Q: A tyrosine sits midway along a strand of the target, a DUF2283 domain-containing protein from Lysinibacillus. How does the starting nanobody meet it?

The target: MTAISAELWRQTDSTFALYIDAEHKREIRNVKRSRDWDITATYQKNGKLIGLQWRVSETDYRAAKRIEKRINKSVHEIVETPSLDTG

The starting nanobody: EVQLVESGGGLVQPGGSLTLSCAASGSTSGIDTMAWYRQAPGKKRELVAGITSDLIEMYMDSVKGRFTISRDNAKNSVYLQMNSLRAEDTAVYYCAASRRRFGGYVDYWGQGTLVTVSS

A model of the two together, with the target as the first chain:
Amino acid sequence: MTAISAELWRQTDSTFALYIDAEHKREIRNVKRSRDWDITATYQKNGKLIGLQWRVSETDYRAAKRIEKRINKSVHEIVETPSLDTG
Amino acid sequence: EVQLVESGGGLVQPGGSLTLSCAASGSTSGIDTMAWYRQAPGKKRELVAGITSDLIEMYMDSVKGRFTISRDNAKNSVYLQMNSLRAEDTAVYYCAASRRRFGGYVDYWGQGTLVTVSS
């Protein structure tokens, strides 16, 4: 998958990891301000931030899944229909 | 089949530095992510840092700013520069390789190299 902008995966029996690409600055800011989730990993290239990863409890799974789907839906609409976005 | 061979472990004082190396050999064409894990006595093995084939670096929060991962794709090798070492960094460090870019999956493990941080 070459156009991954967010991804949610299980890490333990009771926790998940949520990755968000750094280009989604508004979504990252919203997560930092509205959620009690710890940043557990930082992704970078040549000193530049590429993405962040949070630990998410099982009780917050649906919220994290909604965020993942919202981000990937907006990327999907841009990437998969480029003729609509050339205007 | 992929073999991973670590080197560079040893005894170092707190605040010191150490460089770990890992060379991959065999059927390496399918490998994307190479990573370092560590396991302290009585604890679960934990991810420390990783690097993708296109050189995206990932750091767990406990080592960010102190450790730097790098990779030489031509040599199928990954390196971990460890600075400002602390007693809690004492562990066996394992090289790992994955066919996947994200997700913490490991397809191949090395045998490990011991790092001891002690005064």
């Amino acid at each position: 998958m070459t156009a991954i902008s967010a991804e949610l995966w299980r890490q333990t029996d009771s926790t998940f990891a949520l990755y968000i690409d750094a280009e989604h600055k508004r979504e990252i800011r919203n997560v930092k301000r509205s959620r009690d989730w710890d940043i557990t990993a930082t992704y970078q290239k040549n000193g530049k931030l590429i993405g962040l990863q949070w630990r998410v409890s099982e009780t917050d799974y649906r919220a994290a899944k909604r965020i993942e789907k919202r981000i990937n839906k907006s990327v999907h609409e841009i990437v998969e229909t480029p003729s609509l976005d050339t205007g | 089949e992929v073999q991973l061979v670590e080197s560079g472990g040893g005894l170092v004082q707190p605040g010191g530095s150490l460089t770990l190396s890992c060379a991959a050999s065999g059927s390496t064409s399918g490998i994307d992510t190479m990573a370092w894990y560590r396991q302290a006595p009585g604890k679960k093995r934990e991810l420390v840092a990783g690097i993708t084939s296109d050189l995206i670096e990932m750091y767990m929060d406990s080592v960010k700013g102190r450790f730097t991962i790098s990779r030489d794709n031509a040599k199928n090798s990954v390196y971990l520069q460890m600075n400002s070492l602390r007693a809690e960094d004492t562990a066996v460090y394992y090289c790992a390789a994955s066919r996947r870019r994200f997700g913490g999956y490991v397809d191949y493990w090395g045998q490990g190299t011991l790092v001891t941080v002690s005064s």

A: All structures and binding outcomes here are computer predictions, not measurements. Numbering runs sequentially along each chain, without an antibody scheme. That tyrosine, Tyr43, touches binder Ile56 and Met58 in the CDR2 loop and Phe102 in CDR3. Alongside, binder Glu57, Tyr59 and Asp61 pair backbone to backbone with target Gln44, Thr42 and Thr40. This nanobody is the current lead.

Q: The first design makes L55M, I56L and E57R. Leu55 grazes the target, Ile56 rests against target Tyr43, Lys45 and Ile50, and Glu57 hydrogen-bonds to target Gln44. What happens?

A: Predicted binding is far weaker, and no reliable pose emerges. Arginine may be unwelcome near target Lys45, and leucine may fit less well than isoleucine.

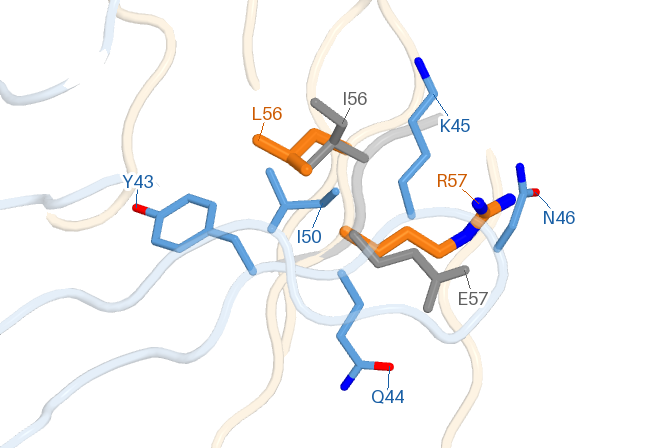
I56L and E57R beside target Tyr43, Gln44 and Lys45, with old side chains gray, new ones orange and target residues blue. These views use one predicted model apiece and draw its polar contacts as dashes; a bond that most other predictions lack is treated as absent in the text.

Q: What about L55E and I56L with Y59R? Besides its backbone pairing, Tyr59 leans on target Gln44.

A: This is a poorer predicted binder, and its placement is uncertain. Leucine branches farther from the backbone than isoleucine, which could disturb the packing at 56.

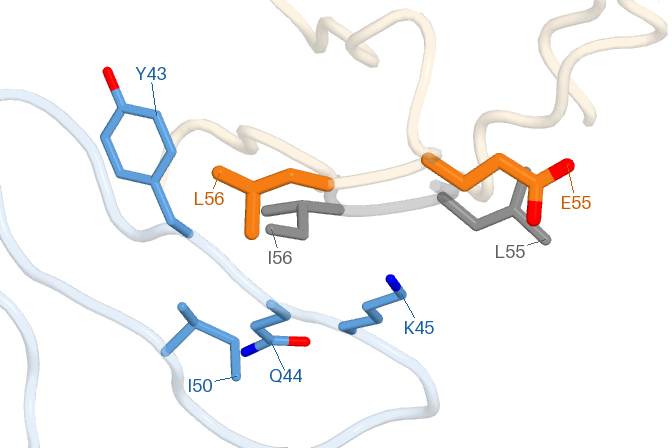
I56L and L55E near target Tyr43, Lys45 and Ile50.

Q: And M58N with F102N? Met58 covers target Ala41 and Tyr43, while Phe102 meets target Tyr19 and Tyr43.

A: The modelled interface deteriorates, leaving no dependable contacts to read. Two short, polar amides are probably poor substitutes for hydrophobic groups against those rings.

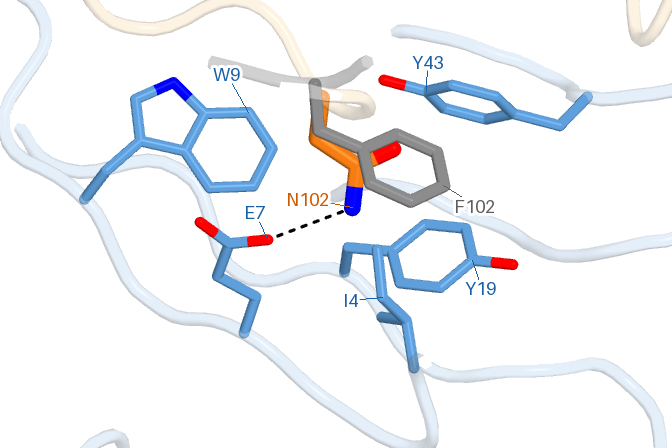
F102N among target Trp9, Tyr19 and Tyr43.

Q: Suppose F102Y keeps a ring by those tyrosines, while E57Q removes the charge facing target Gln44?

A: Predicted binding is about level, so the current lead stays. Tyr102 retains the packing and adds a hydrogen bond to target Tyr19, while Gln57 keeps only its backbone pairing. Gain and loss may cancel.

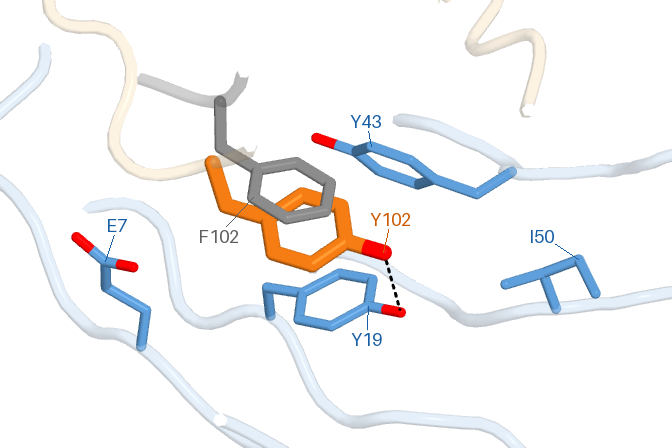
F102Y with target Glu7, Tyr19 and Tyr43.

Q: Y59Q, F102W and G103V alter the ring on target Gln44, the ring on the target tyrosines and a glycine just brushing target Trp9. How does that fare?

A: Much the same, and it is not kept. Trp102 also reaches target Ile4, Glu7 and Trp9, and the Val103 backbone bonds to target Trp9 and Tyr43. However, Gln59 no longer rests on target Gln44, Met58 leaves target Ala41, and Asp61 unpairs from target Thr40, perhaps offsetting the gains.

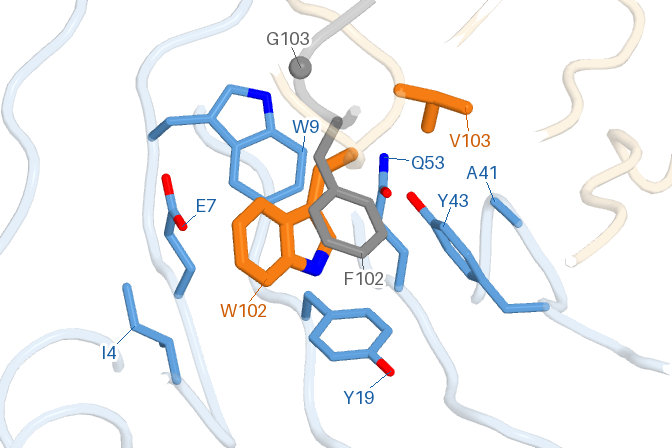
F102W and G103V by target Trp9, Tyr19 and Tyr43.

Q: What of D54E, E57Y and M58L? Asp54 has a backbone hydrogen bond with target Lys45, and the other two span target Ala41, Tyr43 and Gln44.

A: Predicted binding weakens, without a settled pose. Branched leucine might not lie along the strand as flexible methionine does, though the other mutations could contribute.

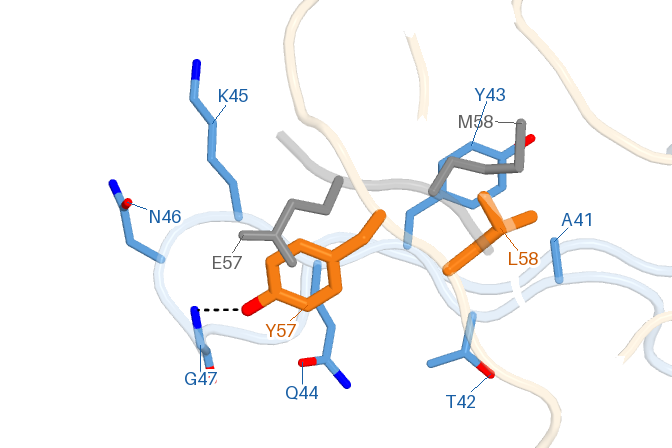
E57Y and M58L along target Ala41 to Gly47.

Q: Then M58R, Y59F and F102N, where the old residues touch target Ala41, Gln44 and both tyrosines?

A: The modelled interface deteriorates sharply, and the binder cannot be placed reliably. Position 59 loses only a hydroxyl, so the charge and the amide replacing target Tyr43's hydrophobic partners are likelier causes.

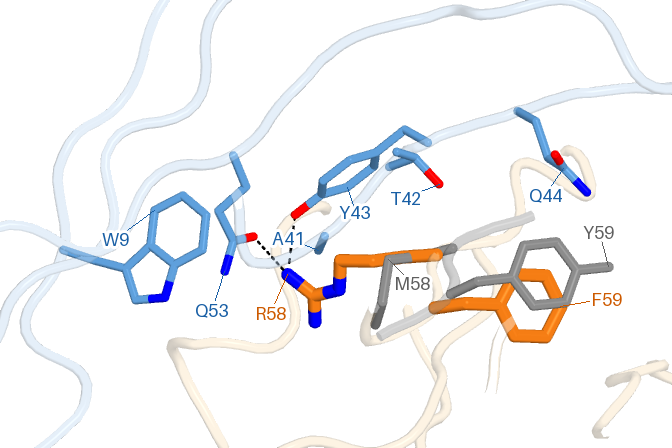
M58R and Y59F near target Ala41, Tyr43 and Gln44.

Q: How about I56P, E57R and F102W? Ile56 and Phe102 share target Tyr43, and Glu57 pairs with target Gln44.

A: It is a far poorer predicted binder, with no trustworthy pose. Tryptophan at 102 appears tolerable in another design, so suspicion falls on the arginine or on proline distorting the paired strand.

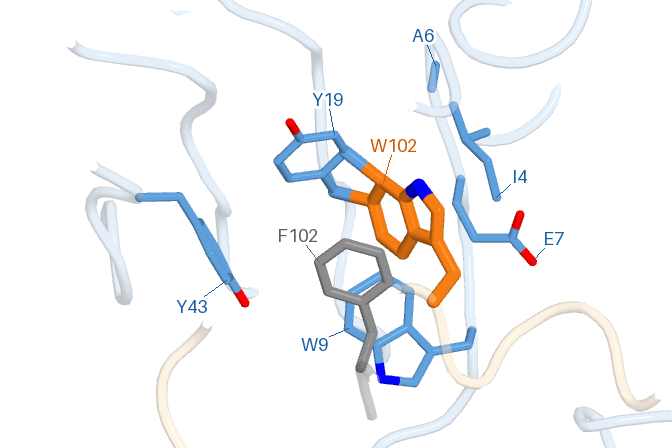
F102W amid target Ile4, Trp9, Tyr19 and Tyr43.

Q: And if F102W comes with D54E and L55D, whose original residues bond to and skim target Lys45, respectively?

A: Predicted binding hardly moves, and the current lead stands. Glu54 keeps the backbone bond, Asp55 stays peripheral, and Trp102 lies against target Ile4 and Tyr19, away from Tyr43. A larger ring seems to offer no clear advantage.

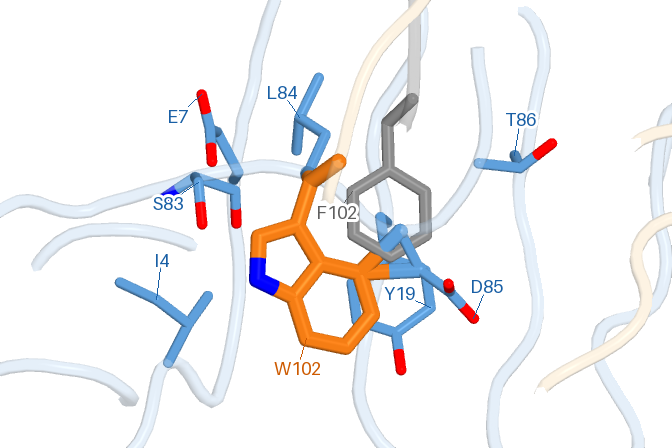
F102W near target Ile4, Glu7 and Tyr19.

Q: G30D and R101G change residues with no lasting target contact, and M58N changes the one on target Ala41 and Tyr43. What follows?

A: Much weaker predicted binding, and an unresolved pose. Losing methionine's packing is a plausible cause, although a new glycine could also loosen CDR3.

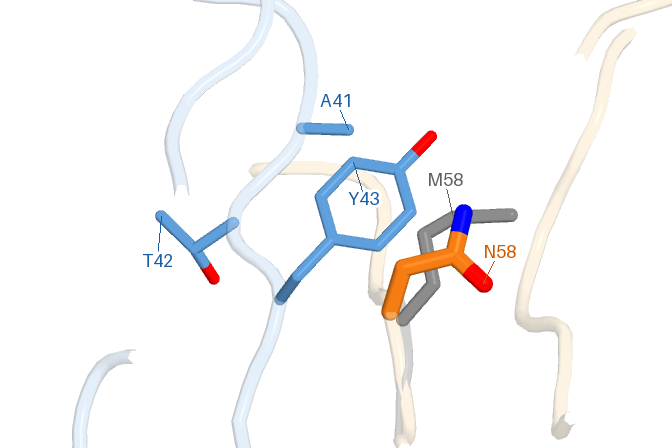
M58N opposite target Ala41, Thr42 and Tyr43.

Q: Does it differ with M58L at that spot, plus G30S off the interface and L55G at its edge?

A: This too is a poorer predicted binder than the current lead, with uncertain geometry. Hydrophobicity alone may not suffice at 58, but glycine at 55 could carry its own cost.

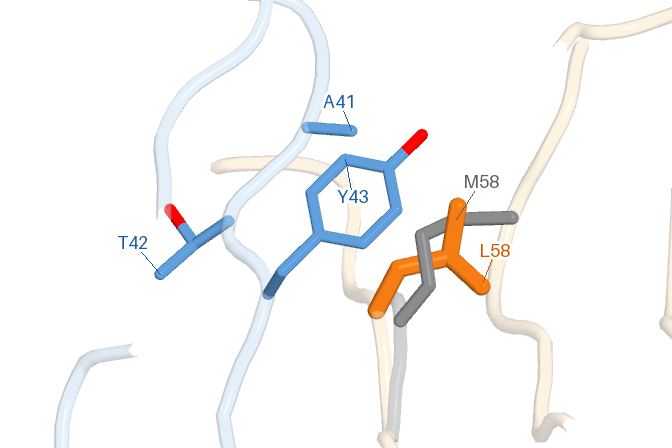
M58L beside target Ala41, Thr42 and Tyr43.

Q: I56W, E57D and M58T replace three consecutive residues lying along target Ala41 to Lys45. What is predicted?

A: The modelled interface deteriorates, and no clear arrangement appears. A bulky ring followed by two shortened side chains probably matches the surface less well.

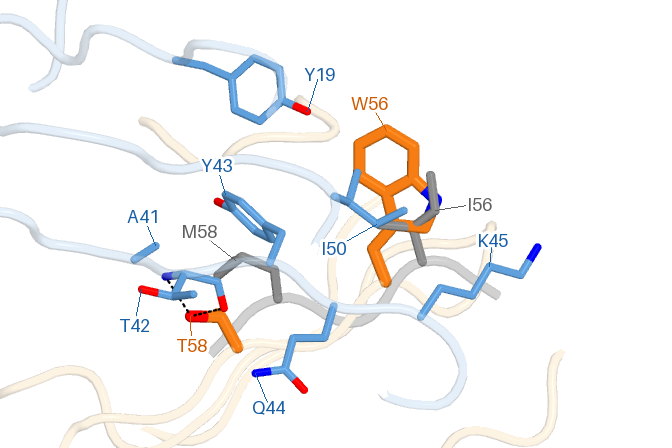
I56W and M58T around target Ala41, Tyr43 and Ile50.

Q: What about L55Y and G103S, at positions that only skim the target, near its Lys45 and Trp9?

A: Predicted binding is essentially unchanged, so neither is adopted. Tyr55 remains marginal, while Ser103 hydrogen-bonds to target Trp9, Tyr43 and Gln53. As in the Val103 design, Met58 loses target Ala41 and Asp61 its pairing with target Thr40, suggesting a trade between two parts of the site.

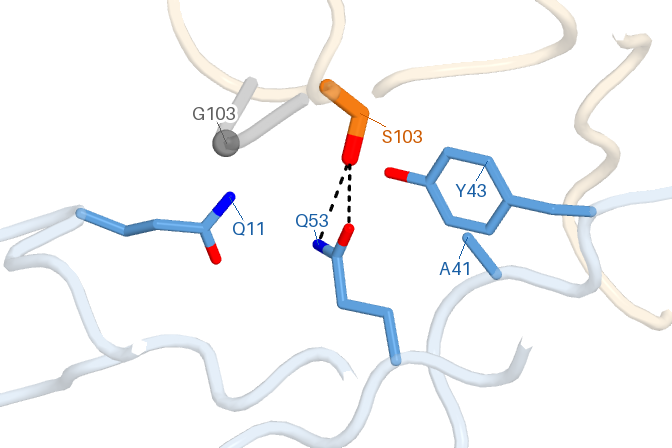
G103S near target Tyr43 and Gln53, with the old binder laid onto the new pose.

Q: And D54W, E57K and M58I, replacing partners of target Lys45, Gln44, Tyr43 and Ala41?

A: Predicted binding is weaker, and the contacts cannot be assigned. Every design so far that replaces Met58 or makes position 57 positive loses ground, so either could be responsible.

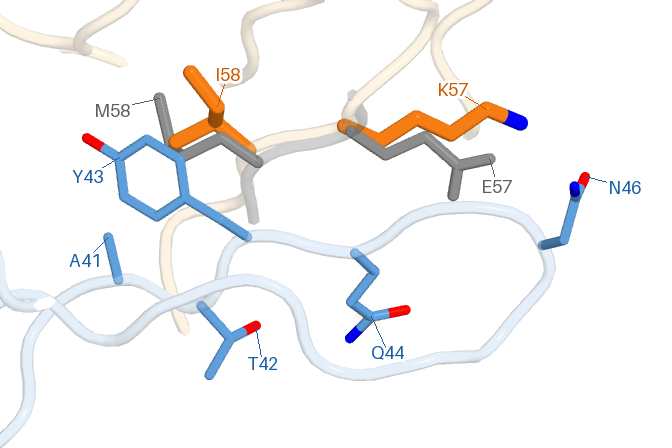
E57K and M58I along target Ala41 to Gln44.

Q: D32N changes a CDR1 residue without a stable target contact, and G103P the glycine brushing target Trp9. How do they do?

A: The modelled interface improves, and this becomes the current lead, carrying both mutations forward. Pro103 rests on target Tyr43, while Asn32 still has no steady partner. Proline may stiffen the loop as well as add packing, though its effect is not isolated.

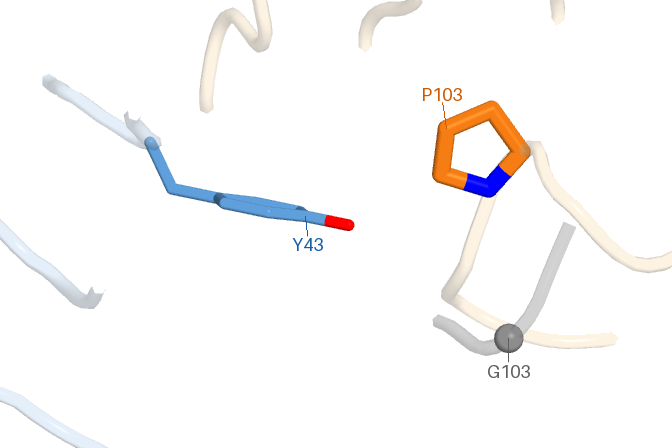
G103P by target Tyr43, with the old binder laid onto the new pose.

Q: From there, what do L55G and G104P do? Leu55 lightly touches target Gln44 and Lys45, and Gly104 target Trp9.

A: They give a poorer predicted binder, which is set aside. Pro104 settles on target Trp9, but binder Phe102 and Tyr105 lose that ring, with Phe102 picking up target Ile4. The cost could lie in that exchange or in a more flexible CDR2.

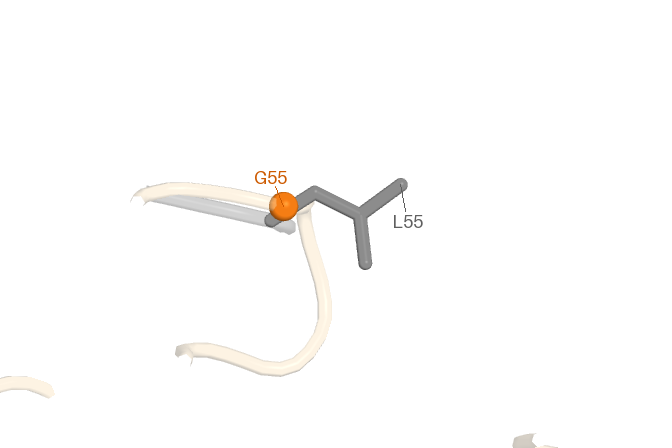
L55G, with no target residue near enough to draw.

Q: And G104P, again by target Trp9, with S98M and R99P, at CDR3 positions lacking persistent target contact?

A: Predicted binding is far stronger, and all three join the current lead. Pro104 sits on target Trp9, and Glu57 gains a hydrogen bond and packing with target Gln44. Pro103 leaves target Tyr43, and binder Tyr105 loses target Glu7 and Trp9. Met98 and Pro99 make no steady contact, so contacts alone do not explain the gain. Since G104P also occurs in a losing design, the loop's overall shape may be what counts.

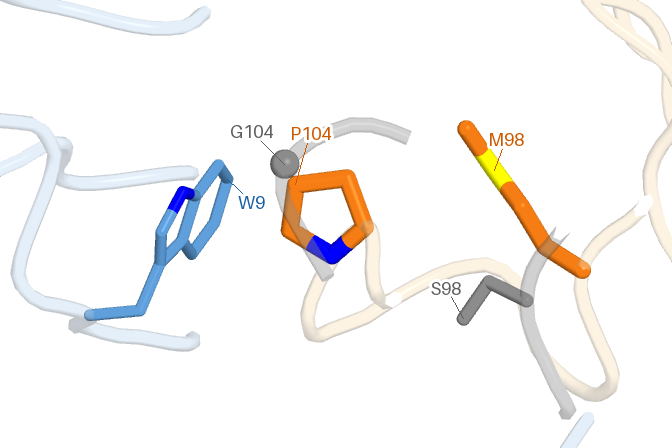
G104P and S98M with target Trp9.

Q: What about F102R and P103W? Phe102 now nestles among target Ile4, Glu7, Trp9, Tyr19 and Tyr43, while Pro103 just grazes Trp9.

A: The modelled interface deteriorates greatly. Trp103 lies against target Trp9, but Arg102 finds no lasting partner and Ile56 loses target Lys45. Vacating that largely aromatic patch probably hurts, as may losing proline's rigidity.

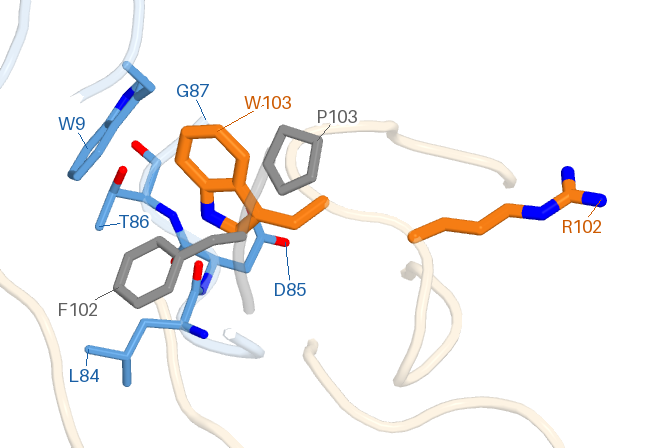
F102R and P103W near target Trp9 and Leu84 to Gly87, with the old binder laid onto the new pose.

Q: Which design comes out best overall?

A: The one carrying D32N, S98M, R99P, G103P and G104P, a far better predicted binder than the start, with a confidently modelled interface.

Its sequence: EVQLVESGGGLVQPGGSLTLSCAASGSTSGINTMAWYRQAPGKKRELVAGITSDLIEMYMDSVKGRFTISRDNAKNSVYLQMNSLRAEDTAVYYCAAMPRRFPPYVDYWGQGTLVTVSS

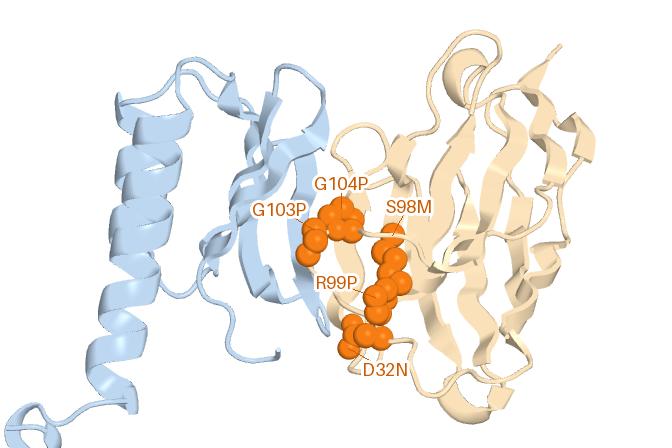
The whole final complex, with the target pale blue, the binder pale orange and side chains that differ from the start as orange spheres.

Q: So what does this target want from a binder?

A: The predictions favor backbone pairing from binder positions 57, 59 and 61 to target Gln44, Thr42 and Thr40, with hydrophobic Ile56 and Met58 around target Tyr43, which binder Arg101 also touches in the best design. Glutamate suits 57, and glutamine appears tolerated. They favor an aromatic ring at 102 among target Trp9, Tyr19 and Tyr43, in a proline-rich CDR3 that sets Pro104 on Trp9.

They disfavor replacing Ile56 or Met58, even conservatively, as well as a positive charge at 57, glycine at 55, and asparagine or arginine at 102. Because the mutations always come in groups, each of these preferences remains an inference.